# Tuning an antibody Fv against an Emiliania huxleyi protein

The target is a receptor L-domain-containing protein from Emiliania huxleyi.

Target sequence: MQVRGNTNLASLAMPNLSDLYGYIDVHNNAKLASLTMNNLFLVDGGIISVLDNPNLASLTMPSLGGGSWWNIIVDPKPATCNVGLYTC

Starting Fv, numbered sequentially along each chain: VH: EVQLQESGTELVKPGASVKISCKASGYDLTESDSHWVKQRPEQGLEWIGYIDLLFGYTKYNEKFKVKATLTADQSSSTAYMQLNSLTSEDSAVYFCKRRDYRKRGLEYWGQGTTLTVSS VL: DIELTQSPSSLSASLGGKVTITCKASQDILNHVGWYQHKPGKGPRLLIHYLSRLAPGIPSRFRGSGSGRDYSFSISNLEGGDIATYYCLQFLNTITFGGGTKLEIK

Computed backbone of the complex, before any changes:
């Protein structure tokens, strides 16, 4: 899943996503302020990359816990960053 | 089946540096990462760190953050690990592990690079 | 770091038999355990990830279980190709391997 270069996207929520087989790439979204995946538990065989979103204030993946090997990159780190069992 | 090519056996002097490569020939691993693992004889496996080839981000095991430097060339699908200030404690087999971000549940391992630091 | 104590360090078994290997973590790792097979001259091979999930192409005679700090891995119907060293790993916070178990088959 890629969400890149969106000039007008202010928020993104995927409340029903629990298992992801592949990667997440949220990159260079100028107005993105909030990214929420409340039920995401497993990212298998991929990486979560949340990079260069200059106005991102909140990243919330509170159920994130499953996966293999180090799976998440967040830069810059938003003021609210809840990635479950992992560290921003 | 994806084949990873690591550097061959290395014999080096104490205090030198070595750069180990990990390349996927004939397969596109431009959207991938590379993890590095140390195996000493009779001592098992230690994780060194990883590099993301797509974005260039790295993370290191604290024990190795001075010893090792991870780099990559995305266009050639090649990851590199440089080991500095070598001592006999660095004599080991070093594995690269690659994960293709586009392929669920699949990981690829090199056959290992044997490094011998002569005392 | 989270330490893993893997037991036994070596074992011997018969063809067609069953073996069980244990891995005890220094703290709760919330099922963040995997199991690897390693043969000399080859790279490690992932068998089981995230407690009990078989890696692609791995037969169901390999099994993982456990919870909290206490995890188990078994191989049923042992074959000659199962002669290897087996490692548990944890991936909750960083990555740590168990000490390994060397399996011999009579």
């Amino acid at each position: 899943m890629q969400v890149r270069g969106n000039t007008n996207l202010a928020s993104l929520a995927m409340p029903n996503l629990s298992d992801l087989y592949g990667y997440i790439d949220v990159h260079n979204n100028a107005k993105l302020a909030s990214l929420t995946m409340n039920n995401l538990f497993l990212v298998d065989g991929g990486i979560i990359s949340v990079l260069d979103n200059p106005n991102l204030a909140s990243l919330t993946m509170p159920s994130l816990g499953g996966g293999s090997w180090w799976n998440i990159i967040v830069d810059p780190k938003p003021a609210t960053c809840n990635v479950g069992l992992y560290t921003c | 089946e994806v084949q990873l090519q690591e550097s061959g056996t290395e014999l080096v002097k104490p205090g030198a540096s070595v750069k180990i490569s990990c390349k996927a020939s004939g397969y596109d691993l431009t959207e991938s990462d590379s993890h590095w693992v140390k195996q000493r004889p009779e001592q098992g496996l230690e994780w060194i760190g990883y590099i993301d080839l797509l974005f260039g981000y790295t993370k290191y095991n604290e024990k190795f953050k001075v010893k090792a430097t991870l780099t990559a060339d995305q266009s050639s699908s090649t990851a590199y690990m440089q080991l500095n200030s070598l001592t006999s404690e660095d004599s080991a087999v070093y594995f690269c592990k690659r994960r293709d971000y586009r392929k669920r549940g699949l990981e690829y391992w090199g056959q290992g690079t044997t490094l011998t630091v002569s005392s | 770091d989270i330490e893993l104590t893997q037991s036994p360090s070596s074992l011997s078994a018969s063809l067609g038999g069953k073996v069980t290997i244990t891995c005890k973590a220094s703290q709760d790792i919330l099922n963040h355990v995997g199991w690897y097979q390693h043969k000399p001259g080859k790279g490690p091979r992932l068998l089981i990830h995230y407690l009990s999930r078989l890696a692609p192409g791995i037969p169901s005679r390999f099994r993982g279980s456990g919870s909290g700090r206490d995890y188990s891995f078994s191989i049923s119907n042992l074959e000659g190709g199962d002669i290897a060293t087996y490692y548990c790993l944890q991936f909750l916070n960083t990555i740590t391997f168990g000490g390994g178990t060397k399996l011999e088959i009579k």

Nothing here is measured: all structures and outcomes are computed predictions.

## 1. Heavy-chain F55Y

Is heavy-chain F55Y expected to make the starting Fv a weaker binder?

Prediction: Not weaker; far stronger, in fact. The starting Fv has no reliably modelled placement on the target, so there are no old contacts to compare. In the mutant, Tyr55 in CDR-H2 rests against target His27 and Leu51 and hydrogen-bonds to target Asp25. Tyrosine keeps the aromatic ring and adds a hydroxyl, which may suit this partly polar patch. The mutant becomes the current lead.

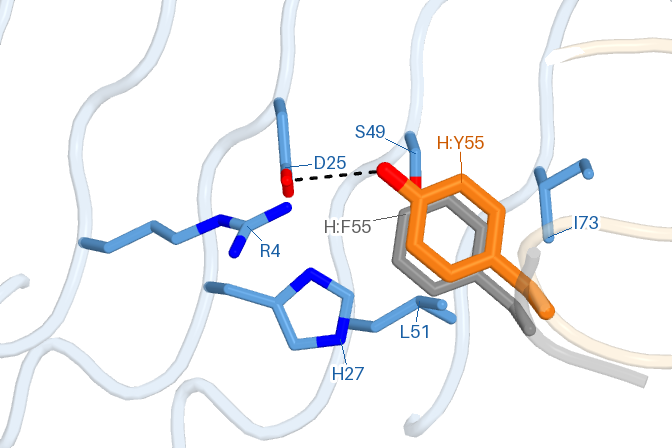
Heavy-chain F55Y near target Asp25, His27 and Leu51, with the old side chain gray, the new one orange and target residues blue. Here and below, any dashes link polar atoms that lie close in one sampled model; the text goes by what most predictions agree on, which may be fewer bonds.

## 2. Heavy-chain G105L and light-chain Y50D

Do heavy-chain G105L and light-chain Y50D together strengthen or weaken the modelled complex?

Prediction: They do neither to any clear degree. Heavy-chain position 105, in CDR-H3, has no consistent target contact as glycine or leucine. In CDR-L2, Tyr50 lies against target Gly66, whereas aspartate only grazes target Gly67. New contacts elsewhere, including a backbone hydrogen bond between heavy-chain Tyr101 and target Gly46, may offset that loss. Neither change is kept.

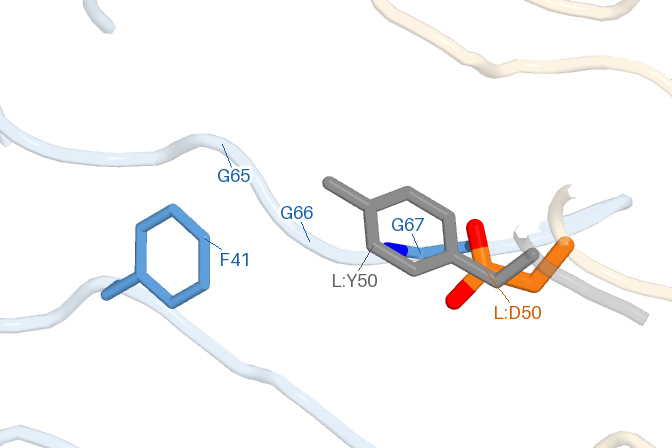
Light-chain Y50D with target Phe41, Gly66 and Gly67.

## 3. Heavy-chain Y57L

Is the heavy-chain Y57L mutant predicted to bind more tightly than the current lead?

Prediction: No; binding is weaker. Tyr57 in CDR-H2 spans target Ile73 and Asp75, while leucine meets target Asn71 and Ile73. The Fv shifts, and heavy-chain Tyr55 leaves target His27 and Leu51. A shorter, nonpolar side chain probably cannot reach and complement the aspartate as tyrosine does. Tyr57 stays.

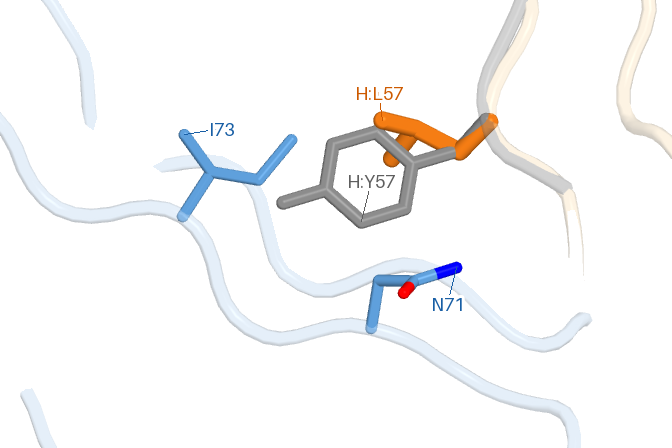
Heavy-chain Y57L with target Asn71 and Ile73, the old binder overlaid on the new pose.

## 4. Light-chain L92P

Does light-chain L92P make this Fv a weaker binder in the model?

Prediction: No, a stronger one. Leu92 in CDR-L3 only brushes target Trp69 and Tyr86, but proline settles against target Leu85 and Tyr86. Its ring restricts the backbone and may hold the loop in a shape that fits this hydrophobic patch. Heavy-chain Val37 and Trp109 also gain contact with target Trp69, although light-chain His32 loses its hydrogen bond to target Tyr86. This mutant becomes the current lead.

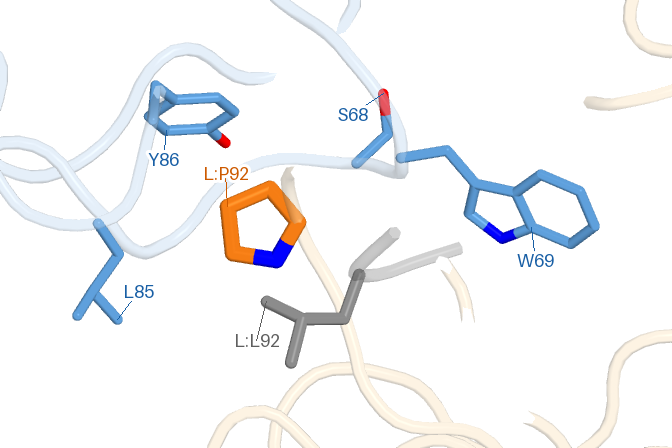
Light-chain L92P with target Trp69, Leu85 and Tyr86.

## 5. Heavy-chain Y57F and light-chain P92R

Does pairing heavy-chain Y57F with light-chain P92R strengthen or weaken the predicted complex?

Prediction: It weakens it greatly. In the current lead, heavy-chain Tyr57 touches target Leu51 and Ile73 and hydrogen-bonds to target Asp75. Phenylalanine, lacking the hydroxyl, keeps only Ile73. Light-chain Arg92 merely skims target Leu85 and Tyr86, where proline fits closely. Either loss could matter, and this mutant cannot separate them. Both changes are dropped.

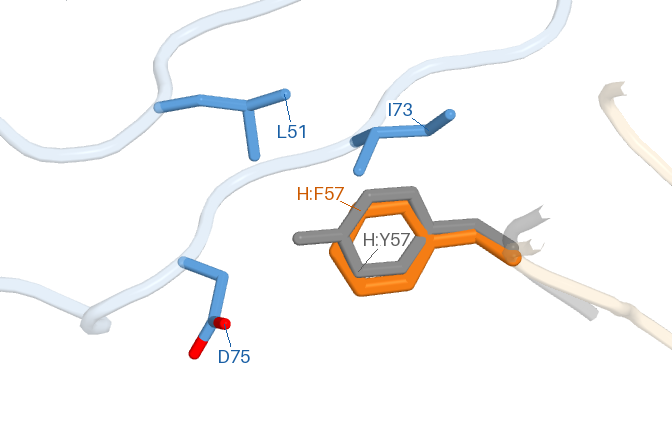
Heavy-chain Y57F with target Leu51, Ile73 and Asp75.

## 6. Heavy-chain Y57S

Is the heavy-chain Y57S mutant expected to hold the target more tightly than the current lead?

Prediction: No; binding is weaker. Serine still touches target Ile73 but gives up tyrosine's contact with target Leu51 and its hydrogen bond to Asp75. A hydroxyl alone seems insufficient without a ring to supply reach and packing surface. Tyr57 is retained.

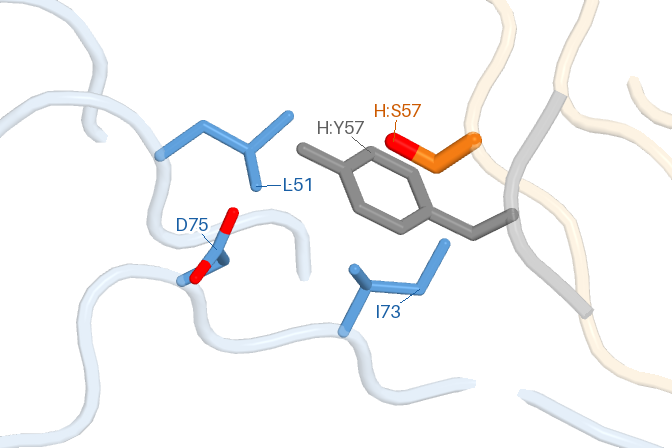
Heavy-chain Y57S with target Leu51, Ile73 and Asp75.

## 7. Heavy-chain Y50V and light-chain L30R

Are heavy-chain Y50V and light-chain L30R together predicted to give a weaker binder?

Prediction: Not weaker; much stronger. Heavy-chain Val50 in CDR-H2 contacts target Trp70, as the tyrosine does, and heavy-chain Asp52 and Tyr57 now join it there. In CDR-L1, Arg30 touches target Leu85 more lightly than leucine does. The smaller valine may let CDR-H2 close around the tryptophan, but neither change can be credited alone. Both are carried into the current lead.

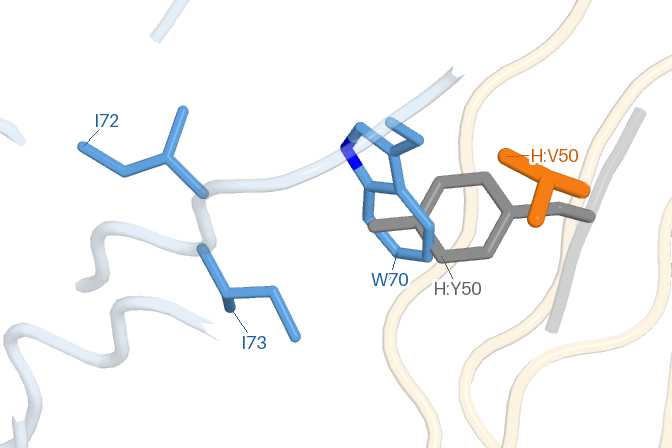
Heavy-chain Y50V with target Trp70, Ile72 and Ile73.

## 8. Heavy-chain K59R

Does heavy-chain K59R strengthen or weaken the computed complex?

Prediction: Neither; it fares about the same. Lys59 in CDR-H2 hydrogen-bonds to target Thr87. Arginine keeps the positive charge, rests on that threonine and bonds to the backbone of target Thr87 and Cys88. Extra polar contacts at the target's chain end may add little because water competes for them. The current lead keeps Lys59.

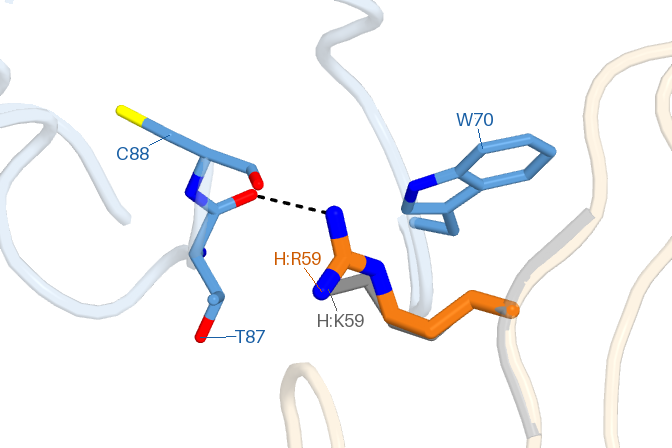
Heavy-chain K59R with target Trp70, Thr87 and Cys88.

## 9. Light-chain Y50L

In the model, does the light-chain Y50L mutant bind more tightly than the current lead?

Prediction: No; binding is far weaker. Leucine meets target Phe41 and Gly66 just as tyrosine does, so the local contacts do not explain the drop. A flat ring may cover this surface better than a branched side chain, though aspartate is tolerated here alongside heavy-chain G105L in an earlier lead. Elsewhere, heavy-chain Glu31 and Lys59 lose their hydrogen bonds to the target. The change is discarded.

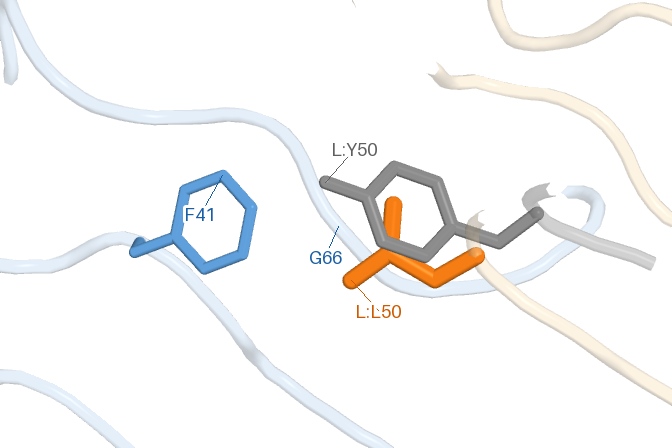
Light-chain Y50L with target Phe41 and Gly66.

## 10. Heavy-chain Y101P

Is heavy-chain Y101P expected to make the Fv a weaker binder?

Prediction: Yes, a far weaker binder. Tyr101 in CDR-H3 lies across target Tyr23, Gly46 and Ile47, and its backbone hydrogen-bonds to that of Gly46. Proline contacts only target Gly45. It lacks both the aromatic ring and a backbone NH, so it probably spoils packing and backbone pairing together. Tyr101 stays.

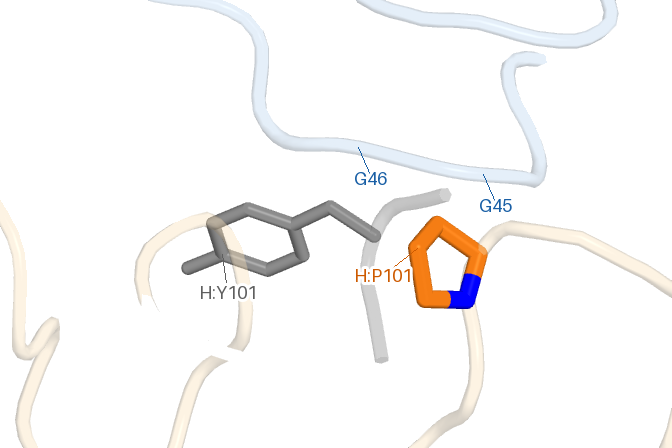
Heavy-chain Y101P with target Gly45 and Gly46, the old binder overlaid on the new pose.

## 11. Heavy-chain E31P and T58S

Do heavy-chain E31P and T58S strengthen or weaken the modelled complex?

Prediction: They weaken it. Glu31 in CDR-H1 hydrogen-bonds to target Tyr23, which proline's nonpolar side chain only brushes. In CDR-H2, Thr58 has a glancing contact with target Trp70 that serine does not maintain. The lost hydrogen bond is a plausible cause, but the changes are not tested separately. Neither is kept.

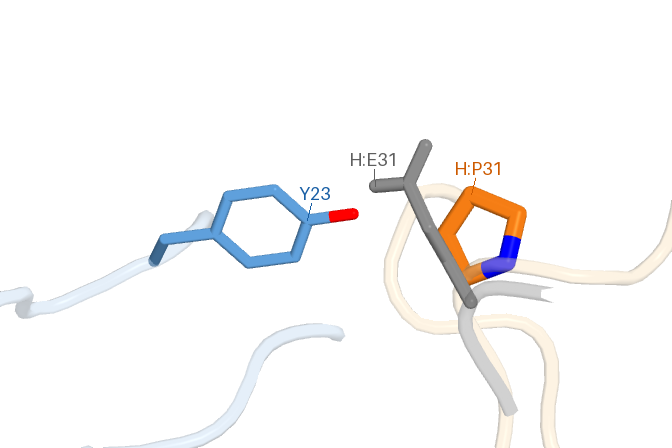
Heavy-chain E31P with target Tyr23.

## 12. Heavy-chain R104H

Is the heavy-chain R104H mutant predicted to bind more tightly than the current lead?

Prediction: No; binding is much weaker. Arg104 in CDR-H3 sits against target Tyr21 and Asp44 and forms a salt bridge with the aspartate. Histidine keeps both neighbours but offers an ordinary hydrogen bond instead. Being shorter and mostly uncharged, it is probably a poorer partner for the carboxylate. Arg104 stays.

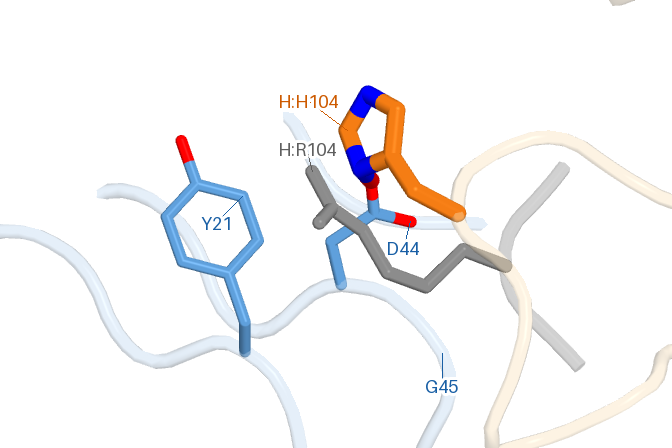
Heavy-chain R104H with target Tyr21, Asp44 and Gly45.

## 13. Heavy-chain R104S

Does heavy-chain R104S give a weaker binder in the model?

Prediction: Yes, a much weaker one. Serine hydrogen-bonds to target Asp44 but loses arginine's salt bridge and its contact with target Tyr21. Nearby, heavy-chain Tyr101 loses its backbone bond to target Gly46. Again, a neutral hydrogen bond appears unable to replace the charge pair. The change is dropped.

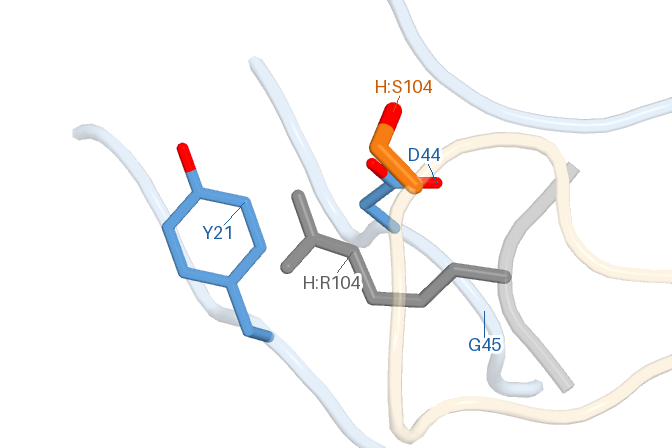
Heavy-chain R104S with target Tyr21, Asp44 and Gly45.

## 14. Light-chain P92R

Does light-chain P92R on its own strengthen or weaken the predicted complex?

Prediction: It weakens it sharply. Arginine trades proline's packing against target Leu85 and Tyr86 for a hydrogen bond to the backbone of target Gly65. The Fv moves, and heavy-chain Val50 and Asp52 part from target Trp70. A long, charged side chain seems ill suited to the hydrophobic patch. This may also bear on mutant 5, though it does not show that heavy-chain Y57F is harmless. Pro92 stays.

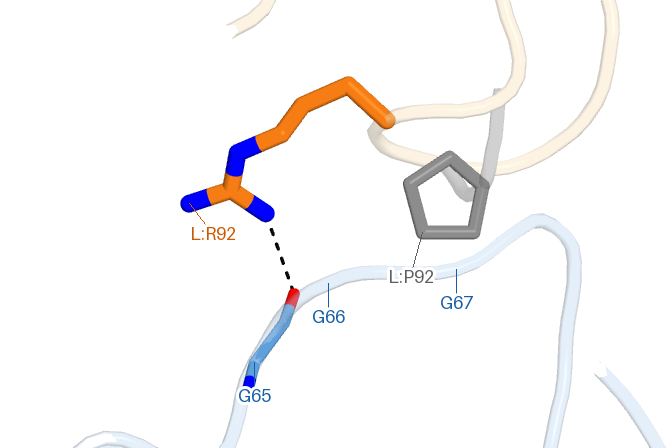
Light-chain P92R with target Gly65, Gly66 and Gly67, the old binder overlaid on the new pose.

## 15. Heavy-chain R99H

Is tighter binding expected from the heavy-chain R99H mutant than from the current lead?

Prediction: No; binding is weaker. Arg99 in CDR-H3 hydrogen-bonds to target Ser68 and to the backbone of target Gly46 and Trp70, linking separate loops. Histidine only grazes target Gly46 and Ser68. It probably lacks the length and the spread of hydrogen-bond donors to bridge them. Arg99 is retained.

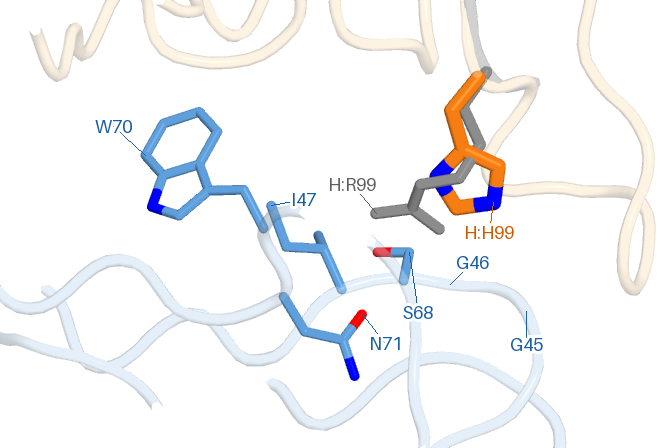
Heavy-chain R99H with target Gly46, Ser68 and Trp70.

## 16. Heavy-chain R104P

Is heavy-chain R104P predicted to make the Fv a weaker binder?

Prediction: Yes, a weaker binder. Proline rests on target Asp44 and Gly45, without arginine's salt bridge or its contact with target Tyr21. This fits a preference for positive charge here. The penalty is smaller than with histidine or serine, a difference the contacts do not explain. The change is not kept.

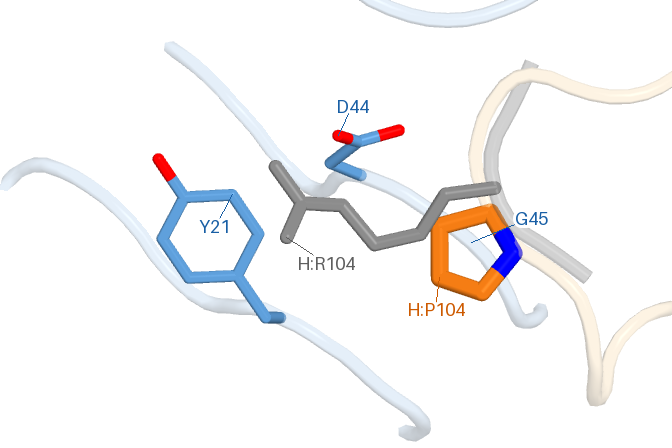
Heavy-chain R104P with target Tyr21, Asp44 and Gly45.

## 17. Light-chain L89E

Does light-chain L89E strengthen or weaken the computed complex?

Prediction: It weakens it severely. Leu89 in CDR-L3 helps line the pocket between the antibody chains that holds target Trp69. Glutamate makes no lasting target contact, the Fv shifts, and heavy-chain Trp47 also loses that tryptophan. Placing a charge in this largely hydrophobic pocket is probably costly. Leu89 stays.

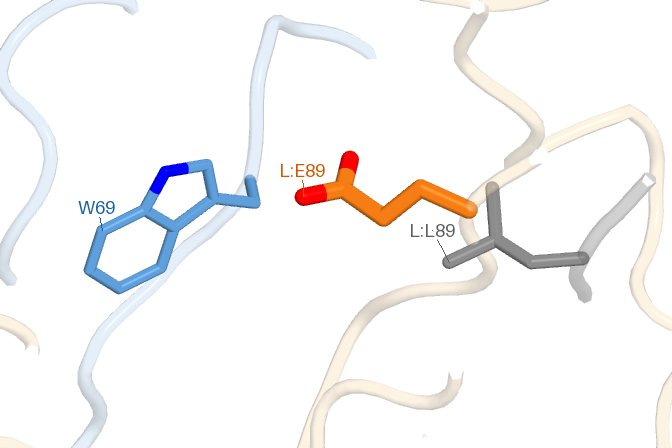
Light-chain L89E with target Trp69.

## 18. Heavy-chain V50Y and light-chain P92L

Is the mutant with heavy-chain V50Y and light-chain P92L predicted to bind more tightly than the current lead?

Prediction: No; binding is far weaker. Both changes restore starting residues, and the Fv repositions. Heavy-chain Tyr50 meets target Ile73 instead of valine's partner, Trp70, while light-chain Leu92 keeps target Tyr86 but loses Leu85. The result supports the compact valine and proline as a pair, without apportioning the effect. Neither reversal is kept.

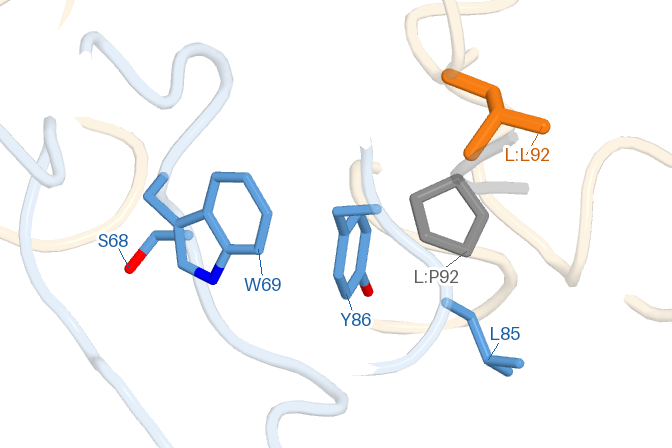
Light-chain P92L with target Trp69, Leu85 and Tyr86.

## The best design overall

Mutant 7 is the best design, with a confidently modelled interface and far stronger predicted binding than the starting Fv. It carries heavy-chain Y50V and F55Y and light-chain L30R and L92P.

Final sequence: VH: EVQLQESGTELVKPGASVKISCKASGYDLTESDSHWVKQRPEQGLEWIGVIDLLYGYTKYNEKFKVKATLTADQSSSTAYMQLNSLTSEDSAVYFCKRRDYRKRGLEYWGQGTTLTVSS VL: DIELTQSPSSLSASLGGKVTITCKASQDIRNHVGWYQHKPGKGPRLLIHYLSRLAPGIPSRFRGSGSGRDYSFSISNLEGGDIATYYCLQFPNTITFGGGTKLEIK

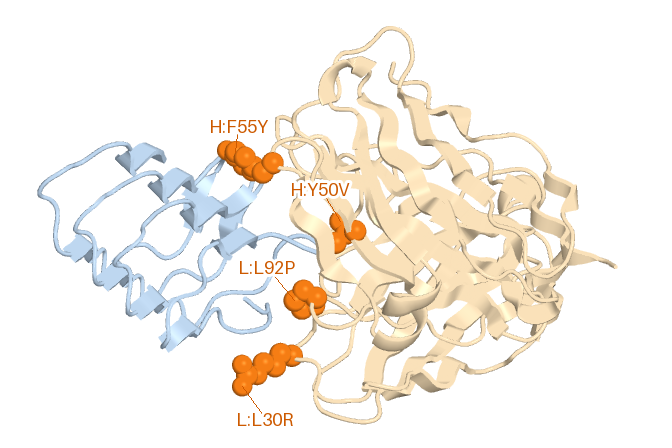
The whole final complex, with the target pale blue, the binder pale orange and side chains that differ from the start as orange spheres.

## What this target wants from a binder

The predictions favor a largely hydrophobic, aromatic pocket around target Trp69, with a lining that includes heavy-chain His35, Trp47 and Trp109 and light-chain Tyr36, Leu89, Phe91 and Ile95. Beside it they favor compact residues: light-chain Pro92 against target Leu85 and Tyr86, and probably heavy-chain Val50 against target Trp70, although the valine is never tested alone.

Along the target's strands they favor tyrosines, with heavy-chain Tyr55 on target His27, Ser49 and Leu51, and heavy-chain Tyr57 reaching across target Ile73 to Asp75. Tyrosine also suits the glycine-rich loops, where heavy-chain Tyr101 pairs with the backbone of target Gly46 and light-chain Tyr50 is preferred to leucine over target Gly66.

The favored polar anchors are long side chains. Heavy-chain Arg104 pairs with target Asp44, heavy-chain Arg99 bridges the target's loops and, less certainly, heavy-chain Glu31 helps by bonding to target Tyr23. Heavy-chain position 59 accepts lysine or arginine.

The predictions disfavor shortening the CDR-H3 arginines at 99 and 104, replacing the contacting tyrosines with smaller residues, and putting glutamate at light-chain position 89 or arginine at 92. In these models, a new hydrogen bond does not make up for a lost salt bridge or a lost hydrophobic fit.